A binder for this site on an mRNA interferase from the Terrabacteria group faces a mixed surface, where loops, strands and helices set charged and polar groups among small hydrophobic patches. Any polar group it covers gives up contact with water and needs a new partner, while the nonpolar parts call for a close fit. The binder here is a nanobody. All structures and binding effects described are computed predictions, and none is measured.

Target sequence: MIRRGDIHSVNLDPTRGSEANKRRPAVIVSNNEANATATRLGRGVITVVPVTSNIERIYPFQVLLAAVDTGLDRNSKAQAEQIRSIAVERVGARLGVVPNAIMLEIDEALRLHLGL

Starting nanobody: QVQLQESGGGLVQPGGSLRLSCSASGSIYRILKMGWYRQALGKQRELVANIIINGRTRYIDSVKGRFTISRDNAKNMVYLQMNSLKPEDTAVYFCNALVLTSPDNESARYYWGQGTQVTVSS

Residues are numbered sequentially along each chain, without an antibody numbering scheme. Each mutant is built from and compared with the working design, the best so far, which at first is the starting nanobody. Substitutions are always in the binder.

In the presence of histidine in place of Tyr110, predicted binding appears diminished. This CDR3 tyrosine packs against the target's Val68 and Asp69 and hydrogen-bonds to Asp69. The smaller histidine may fill that space less well, but the mutant cannot be placed reliably on the target.

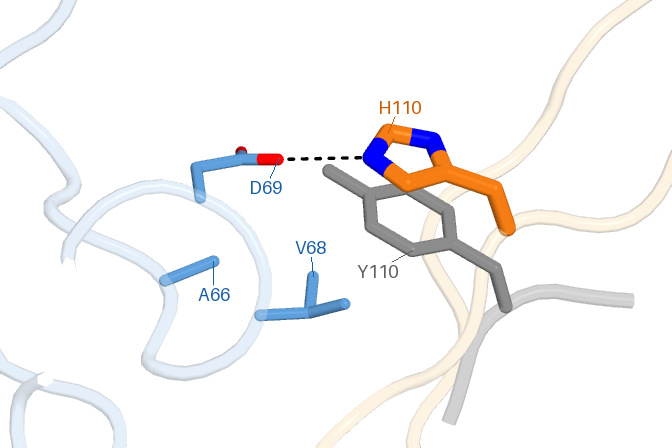
Histidine (orange) in place of Tyr110 (gray), with the target's Ala66, Val68 and Asp69 in blue. In every panel, a dashed line is a polar contact in that particular model; the discussion ignores those that don't recur across predictions.

Serine in place of Asn105, also in CDR3, has an unfavorable predicted effect on binding. The asparagine packs on the target's Asn75 and hydrogen-bonds to its side chain and backbone. The mutant's position is uncertain, though a short hydroxyl seems unlikely to do all the work of an amide.

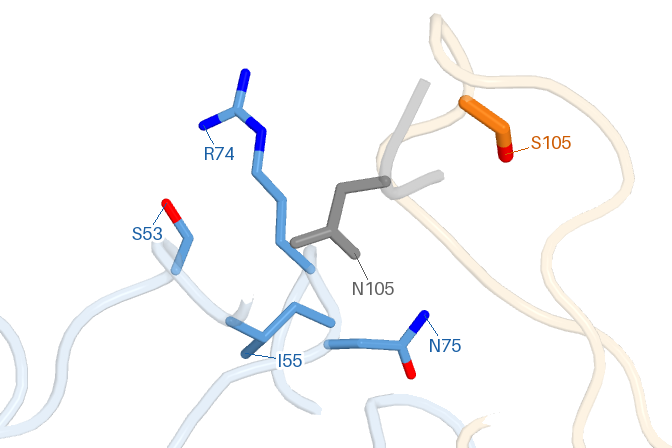
Serine in place of Asn105, overlaid on the earlier pose near the target's Ser53, Ile55 and Asn75.

With the working design as the baseline, isoleucine in place of Tyr110 lowers predicted affinity. No dependable binding mode emerges. Isoleucine could in principle pack against the target's Val68, but its side chain offers no hydrogen bond to Asp69.

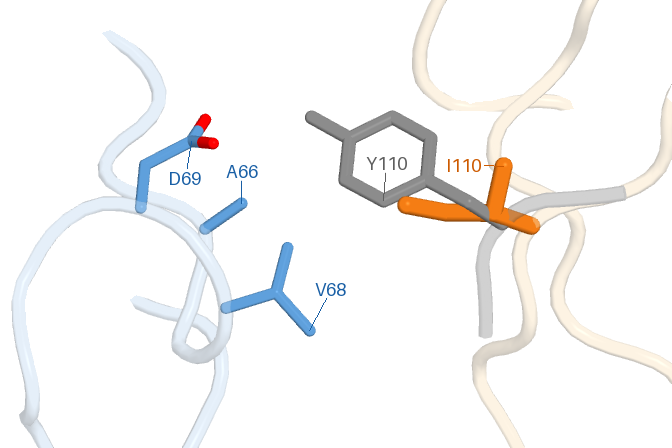
Isoleucine in place of Tyr110, beside the target's Ala66, Val68 and Asp69.

With glutamine in place of Arg30, histidine in place of Leu32 and arginine in place of Asn54, predicted binding appears greatly diminished. In CDR1, Arg30 hydrogen-bonds to the backbone of the target's Ile55, and Leu32 packs on Asn75. In CDR2, Asn54 bonds to the backbone of the target's Ile58 and Tyr59. The mutant has no reliable placement, and the loss cannot be assigned to one substitution.

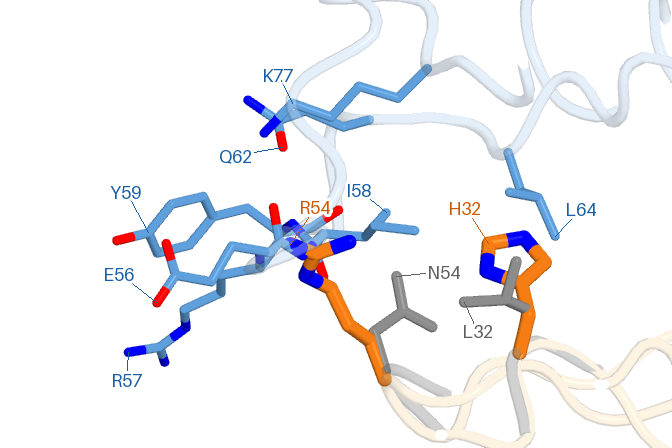
Arginine in place of Asn54 and histidine in place of Leu32, overlaid on the earlier pose near the target's Ile58, Tyr59 and Leu64.

The predicted effect of glycine in place of Leu32, aspartate in place of Leu98 and phenylalanine in place of Tyr110 is strongly unfavorable. Together they remove a packing side chain, put a charge where CDR3 grazes the target's nonpolar Leu64 and Ala66, and delete the hydroxyl facing Asp69. Any of these could contribute, and the resulting complex is too uncertain to inspect.

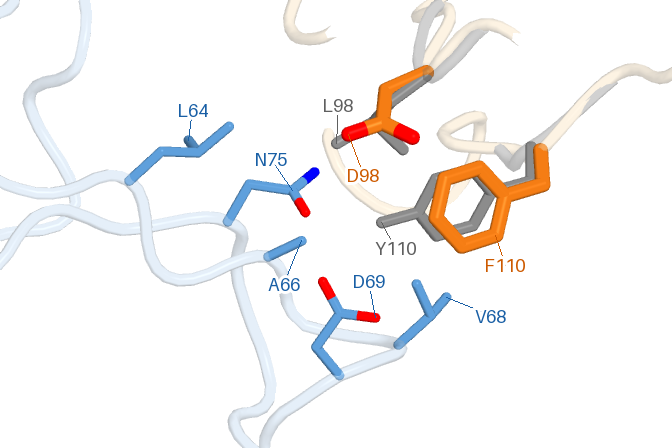
Phenylalanine in place of Tyr110 and aspartate in place of Leu98, overlaid on the earlier pose near the target's Leu64, Val68 and Asp69.

Relative to the working design, serine in place of Ala108 raises predicted affinity. The CDR3 alanine only brushes the target's Asn75, whereas serine hydrogen-bonds to it. The binder's Asn105 also gains a backbone-to-backbone bond with Asn75, while its Arg56 stops packing on the target's Pro60. The added hydroxyl probably helps seat CDR3 on a polar partner already within reach. This mutant becomes the working design.

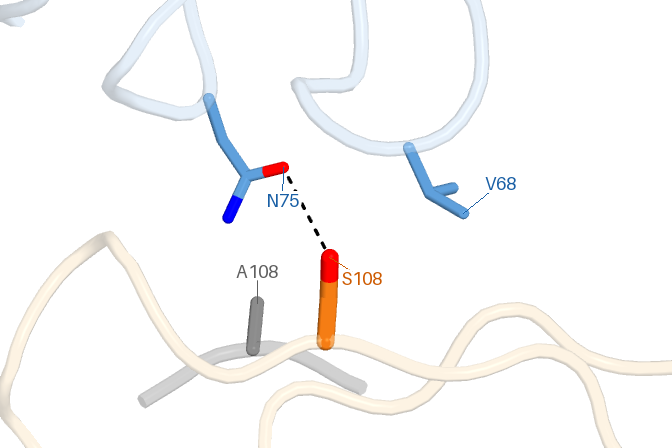
Serine in place of Ala108, beside the target's Val68 and Asn75.

In the presence of glycine in place of Arg58, phenylalanine in place of Leu98 and glycine in place of Asn105, predicted binding appears sharply diminished. Arg58 in CDR2 and Leu98 touch the target only lightly, but Asn105 now engages its Ser53, Ile55 and Asn75. Losing that amide is a plausible cause, although it is not isolated and the mutant finds no clear position.

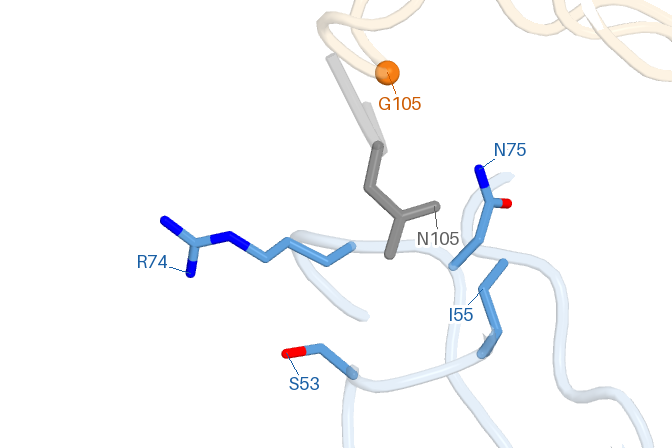
Glycine in place of Asn105, overlaid on the earlier pose near the target's Ser53, Ile55 and Asn75.

Serine in place of Asn54 is roughly neutral for predicted binding. It keeps the packing and backbone hydrogen bond at the target's Ile58 but loses the bond to Tyr59. Elsewhere, the binder's Arg30 gains a salt bridge with the target's Glu56, and its Leu32 slips off Leu64. These changes may offset one another, and the working design retains asparagine.

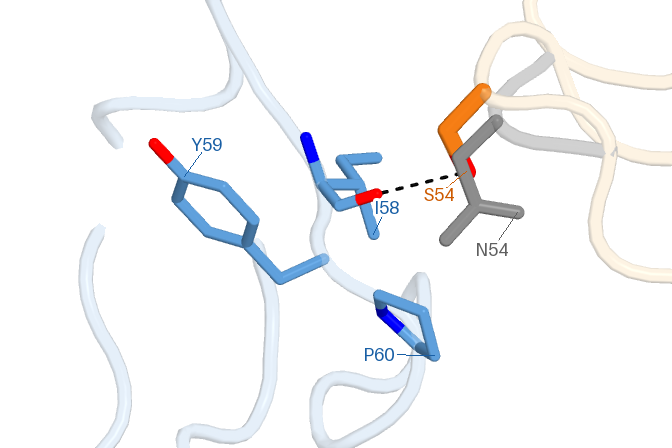
Serine in place of Asn54, beside the target's Ile58, Tyr59 and Pro60.

Against the baseline that now includes Ser108, serine in place of Asn105 lowers predicted affinity. Serine still packs on the target's Asn75 and bonds to it through its own backbone, but the other hydrogen bonds to Asn75 and Ser53 disappear, as does packing on Ile55. The binder's Arg56 regains its packing on Pro60, apparently too little to compensate. The amide's reach, and its ability to donate and accept at once, seem to matter.

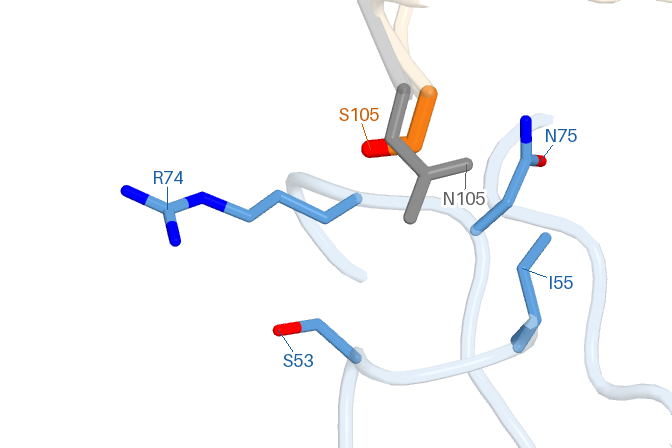
Serine in place of Asn105, beside the target's Ser53, Ile55 and Asn75.

With leucine in place of Arg58, predicted binding appears diminished. Arginine skims the target's Ala101, Leu104 and Glu105, while leucine makes no lasting contact, and the binder's Asn105 loses its backbone-to-backbone bond with Asn75. A positive charge near the glutamate may help, though such light contacts do not fully explain the result.

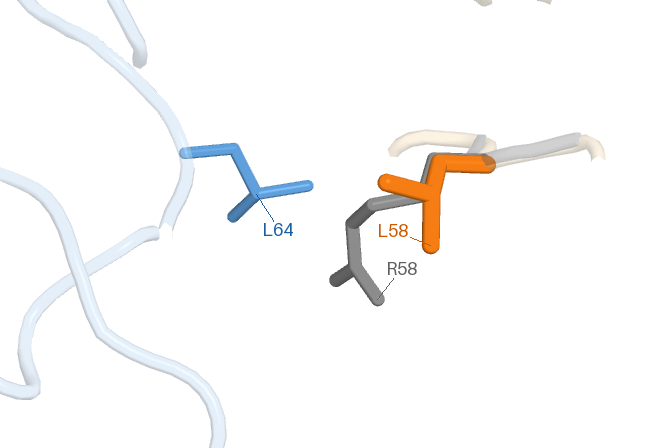
Leucine in place of Arg58, with the earlier binder overlaid on the new pose and the target's Leu64 shown.

The predicted effect of phenylalanine in place of Tyr110, now on its own, is unfavorable. The complex is poorly defined, but the only chemical difference is the missing hydroxyl. This suggests that the hydrogen bond to the target's Asp69 matters beyond the ring's packing.

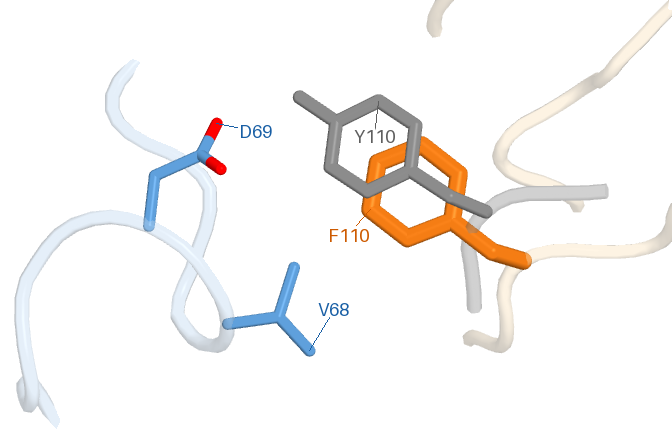
Phenylalanine in place of Tyr110, beside the target's Val68 and Asp69.

With the Ser108 design as the baseline, histidine in place of Tyr110 lowers predicted affinity. Histidine keeps the hydrogen bond and packing at the target's Asp69 but loses Val68, while the binder's Leu98 picks up packing on Ala66. Taken with phenylalanine and isoleucine, this suggests the position needs both a donor and nonpolar bulk, which tyrosine combines.

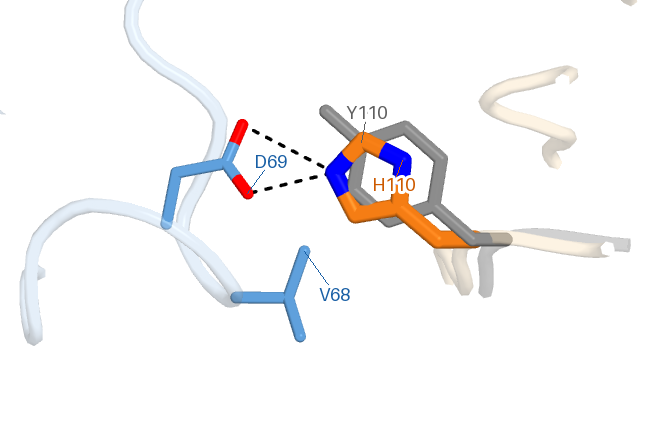
Histidine in place of Tyr110, beside the target's Val68 and Asp69.

In the presence of threonine in place of Ser108, predicted binding appears essentially unaffected. Both residues hydrogen-bond to the target's Asn75, so the hydroxyl seems to be the useful feature and the extra methyl merely tolerated. Serine stays in the working design.

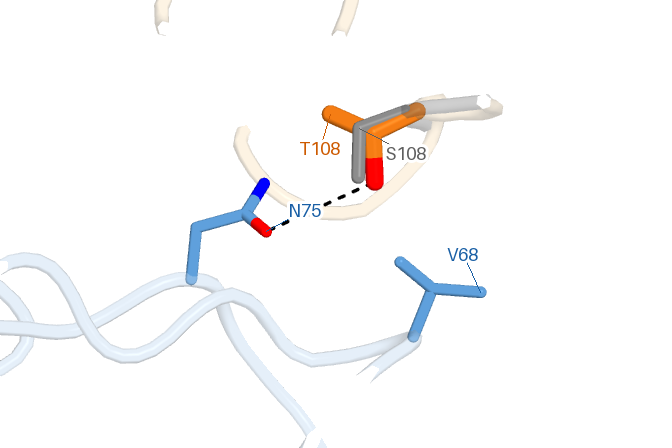
Threonine in place of Ser108, beside the target's Val68 and Asn75.

Glycine in place of Arg30, tyrosine in place of Arg56 and proline in place of Asn105 are together strongly unfavorable for predicted binding. Arg30 bonds to the backbone of the target's Ile55 and Glu56, and Arg56 in CDR2 to that of Pro60. Proline lacks both the side-chain amide and the backbone NH of asparagine. All three CDRs thus risk losing hydrogen bonds, but the mutant cannot be positioned with confidence and the effects are inseparable.

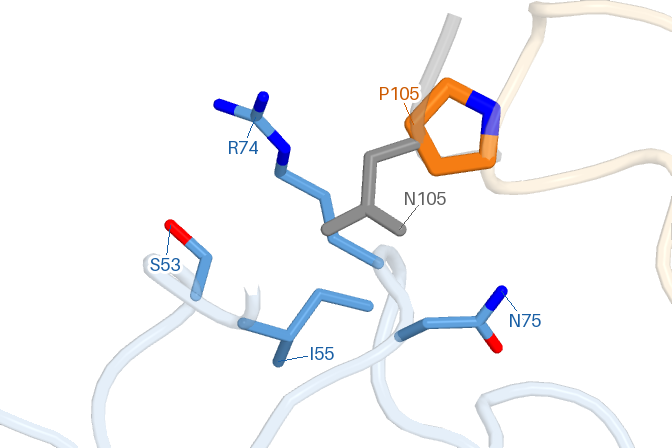
Proline in place of Asn105, beside the target's Ser53, Ile55 and Asn75.

Compared with the working design, serine in place of Asn54, tyrosine in place of Leu98 and aspartate in place of Ser108 lower predicted affinity steeply. No trustworthy arrangement results. Since Ser54 alone is neutral, suspicion falls on the other two. Tyrosine may crowd the target's Leu64, Ala66 and Val68, and aspartate brings a charge to the spot where a neutral hydroxyl meets Asn75.

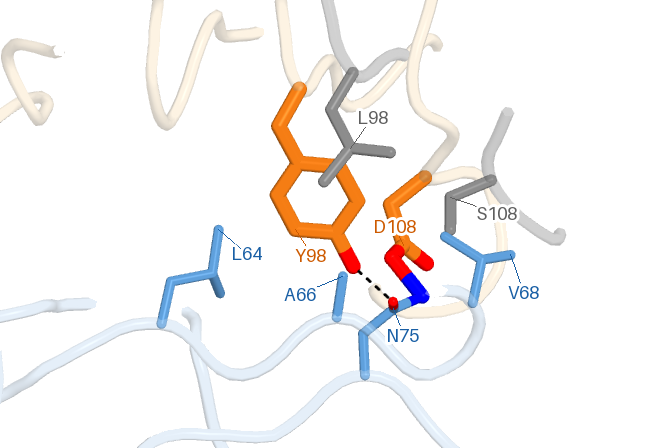
Tyrosine in place of Leu98 and aspartate in place of Ser108, near the target's Leu64, Ala66, Val68 and Asn75.

With isoleucine in place of Leu32, predicted binding appears greatly diminished. In the working design, this leucine packs among the target's Ile55, Leu64 and Asn75. Isoleucine is equally large and similarly hydrophobic but branches nearer the backbone, which may spoil the fit or distort CDR1. The mutant has no well-defined placement to confirm either explanation.

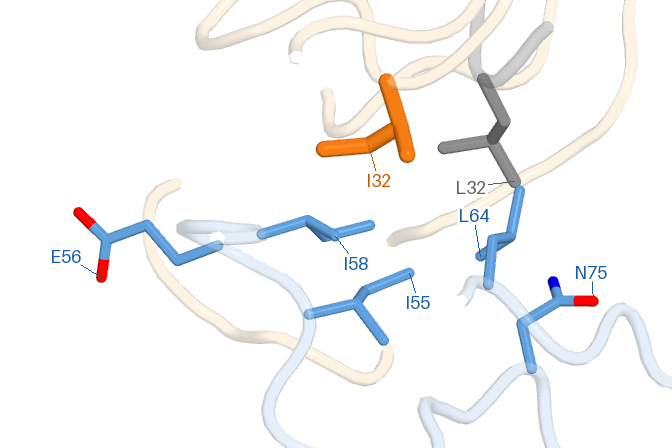
Isoleucine in place of Leu32, beside the target's Ile55, Leu64 and Asn75.

The combined predicted effect of tyrosine in place of Arg56, glycine in place of Ser102 and alanine in place of Ser108 is unfavorable. Ser102 in CDR3 has no persistent target contact, while Arg56 bonds to the backbone of the target's Pro60. Restoring Ala108 undoes the earlier gain and could account for the drop, so this mutant, whose binding mode is unclear, says little about the other two positions.

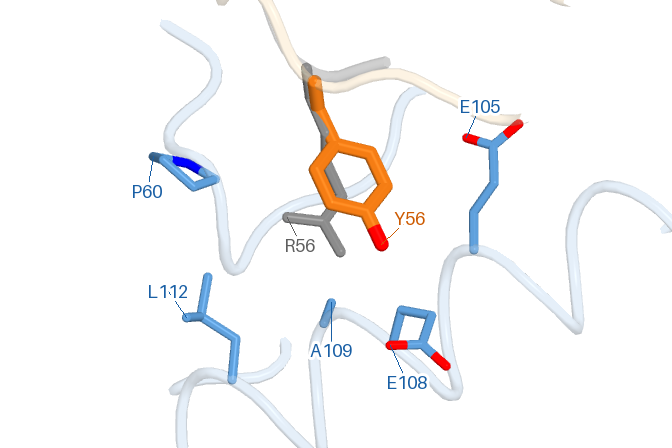
Tyrosine in place of Arg56, near the target's Pro60, Glu105 and Glu108.

With the working design as the baseline, serine in place of Glu106 raises predicted affinity. This CDR3 glutamate forms a salt bridge with the target's Arg74 in the starting complex, but by now only grazes Asp73, Arg74 and Asn75. Serine stays loosely near Asp73 and Arg74, and the binder's Leu32 loses its packing on Leu64. No new contact explains the gain, though removing a negative charge near Asp73 might. Ser106 is carried forward.

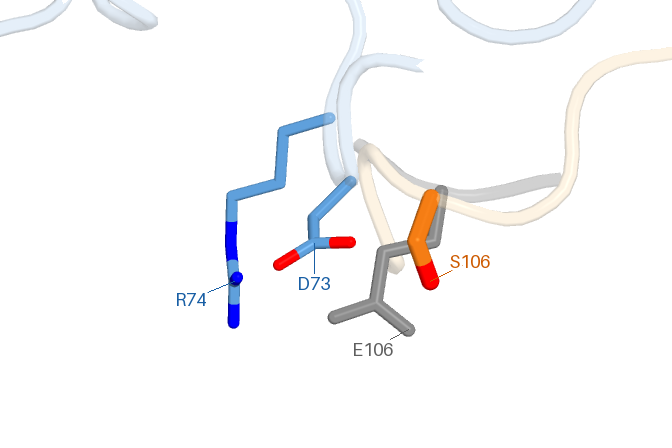
Serine in place of Glu106, beside the target's Asp73 and Arg74.

In the presence of valine in place of Ile52, valine in place of Ile53 and serine in place of Pro103, predicted binding appears enhanced. In CDR2, Val52 packs on the target's Leu64, where isoleucine only brushed Ile58, and Val53 keeps its slight contact with Ile58. Position 103 in CDR3 makes no sustained contact either way, and the binder's Asn54 loses its bond to the Ile58 backbone. Smaller side chains may let CDR2 settle differently, but no single substitution can be credited. All three are kept.

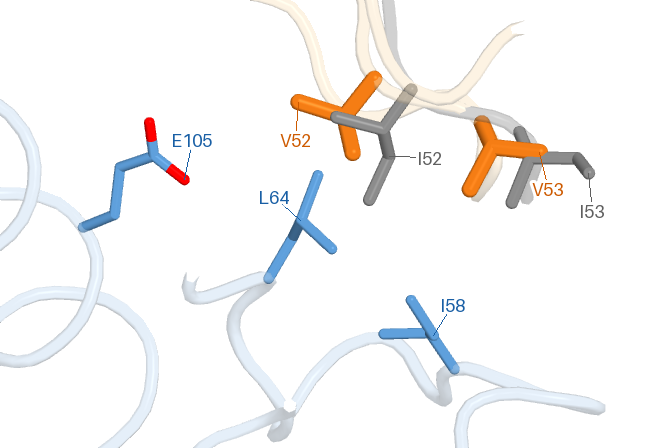
Valines in place of Ile52 and Ile53, near the target's Ile58, Leu64 and Glu105.

The best design overall carries Val52, Val53, Ser103, Ser106 and Ser108. It is predicted to bind far better than the starting nanobody, with a confidently modelled interface.

Final nanobody: QVQLQESGGGLVQPGGSLRLSCSASGSIYRILKMGWYRQALGKQRELVANIVVNGRTRYIDSVKGRFTISRDNAKNMVYLQMNSLKPEDTAVYFCNALVLTSSDNSSSRYYWGQGTQVTVSS

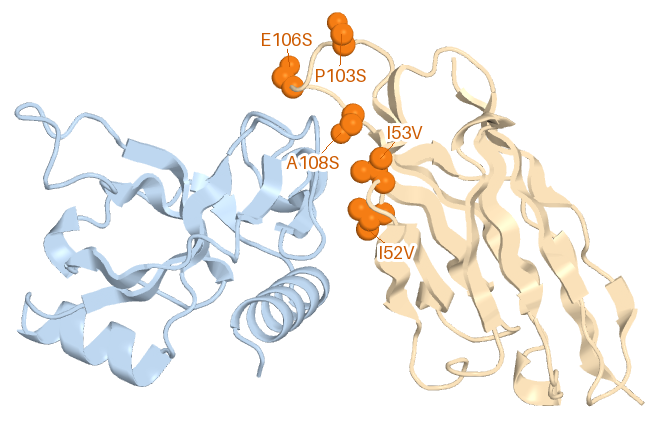
The final complex, with the target pale blue, the binder pale orange and the side chains that differ from the start as orange spheres.

The predictions favor a binder that gathers around the target's Asn75, with asparagine at 105 for its hydrogen-bond network, a small hydroxyl side chain at 108 and leucine at 32 for packing. They favor tyrosine at 110, spanning the target's Val68 and Asp69, with the binder's Lys33 forming a salt bridge to that aspartate. Arginine is preferred over leucine at 58, and in the final model it pairs with the target's Glu105 and bonds to the backbone of Ala101. The binder's Arg30 and Arg56 also bond to target backbone, and its Val52 packs on Leu64, though none of these is tested alone. Position 54 accepts asparagine or serine, and 106 does better with serine than glutamate.

The predictions argue against shortening Asn105, giving up either the ring or the hydroxyl of Tyr110, and changing the branching of Leu32. Aromatic or charged residues at 98 also warrant caution, although they appear only alongside other substitutions.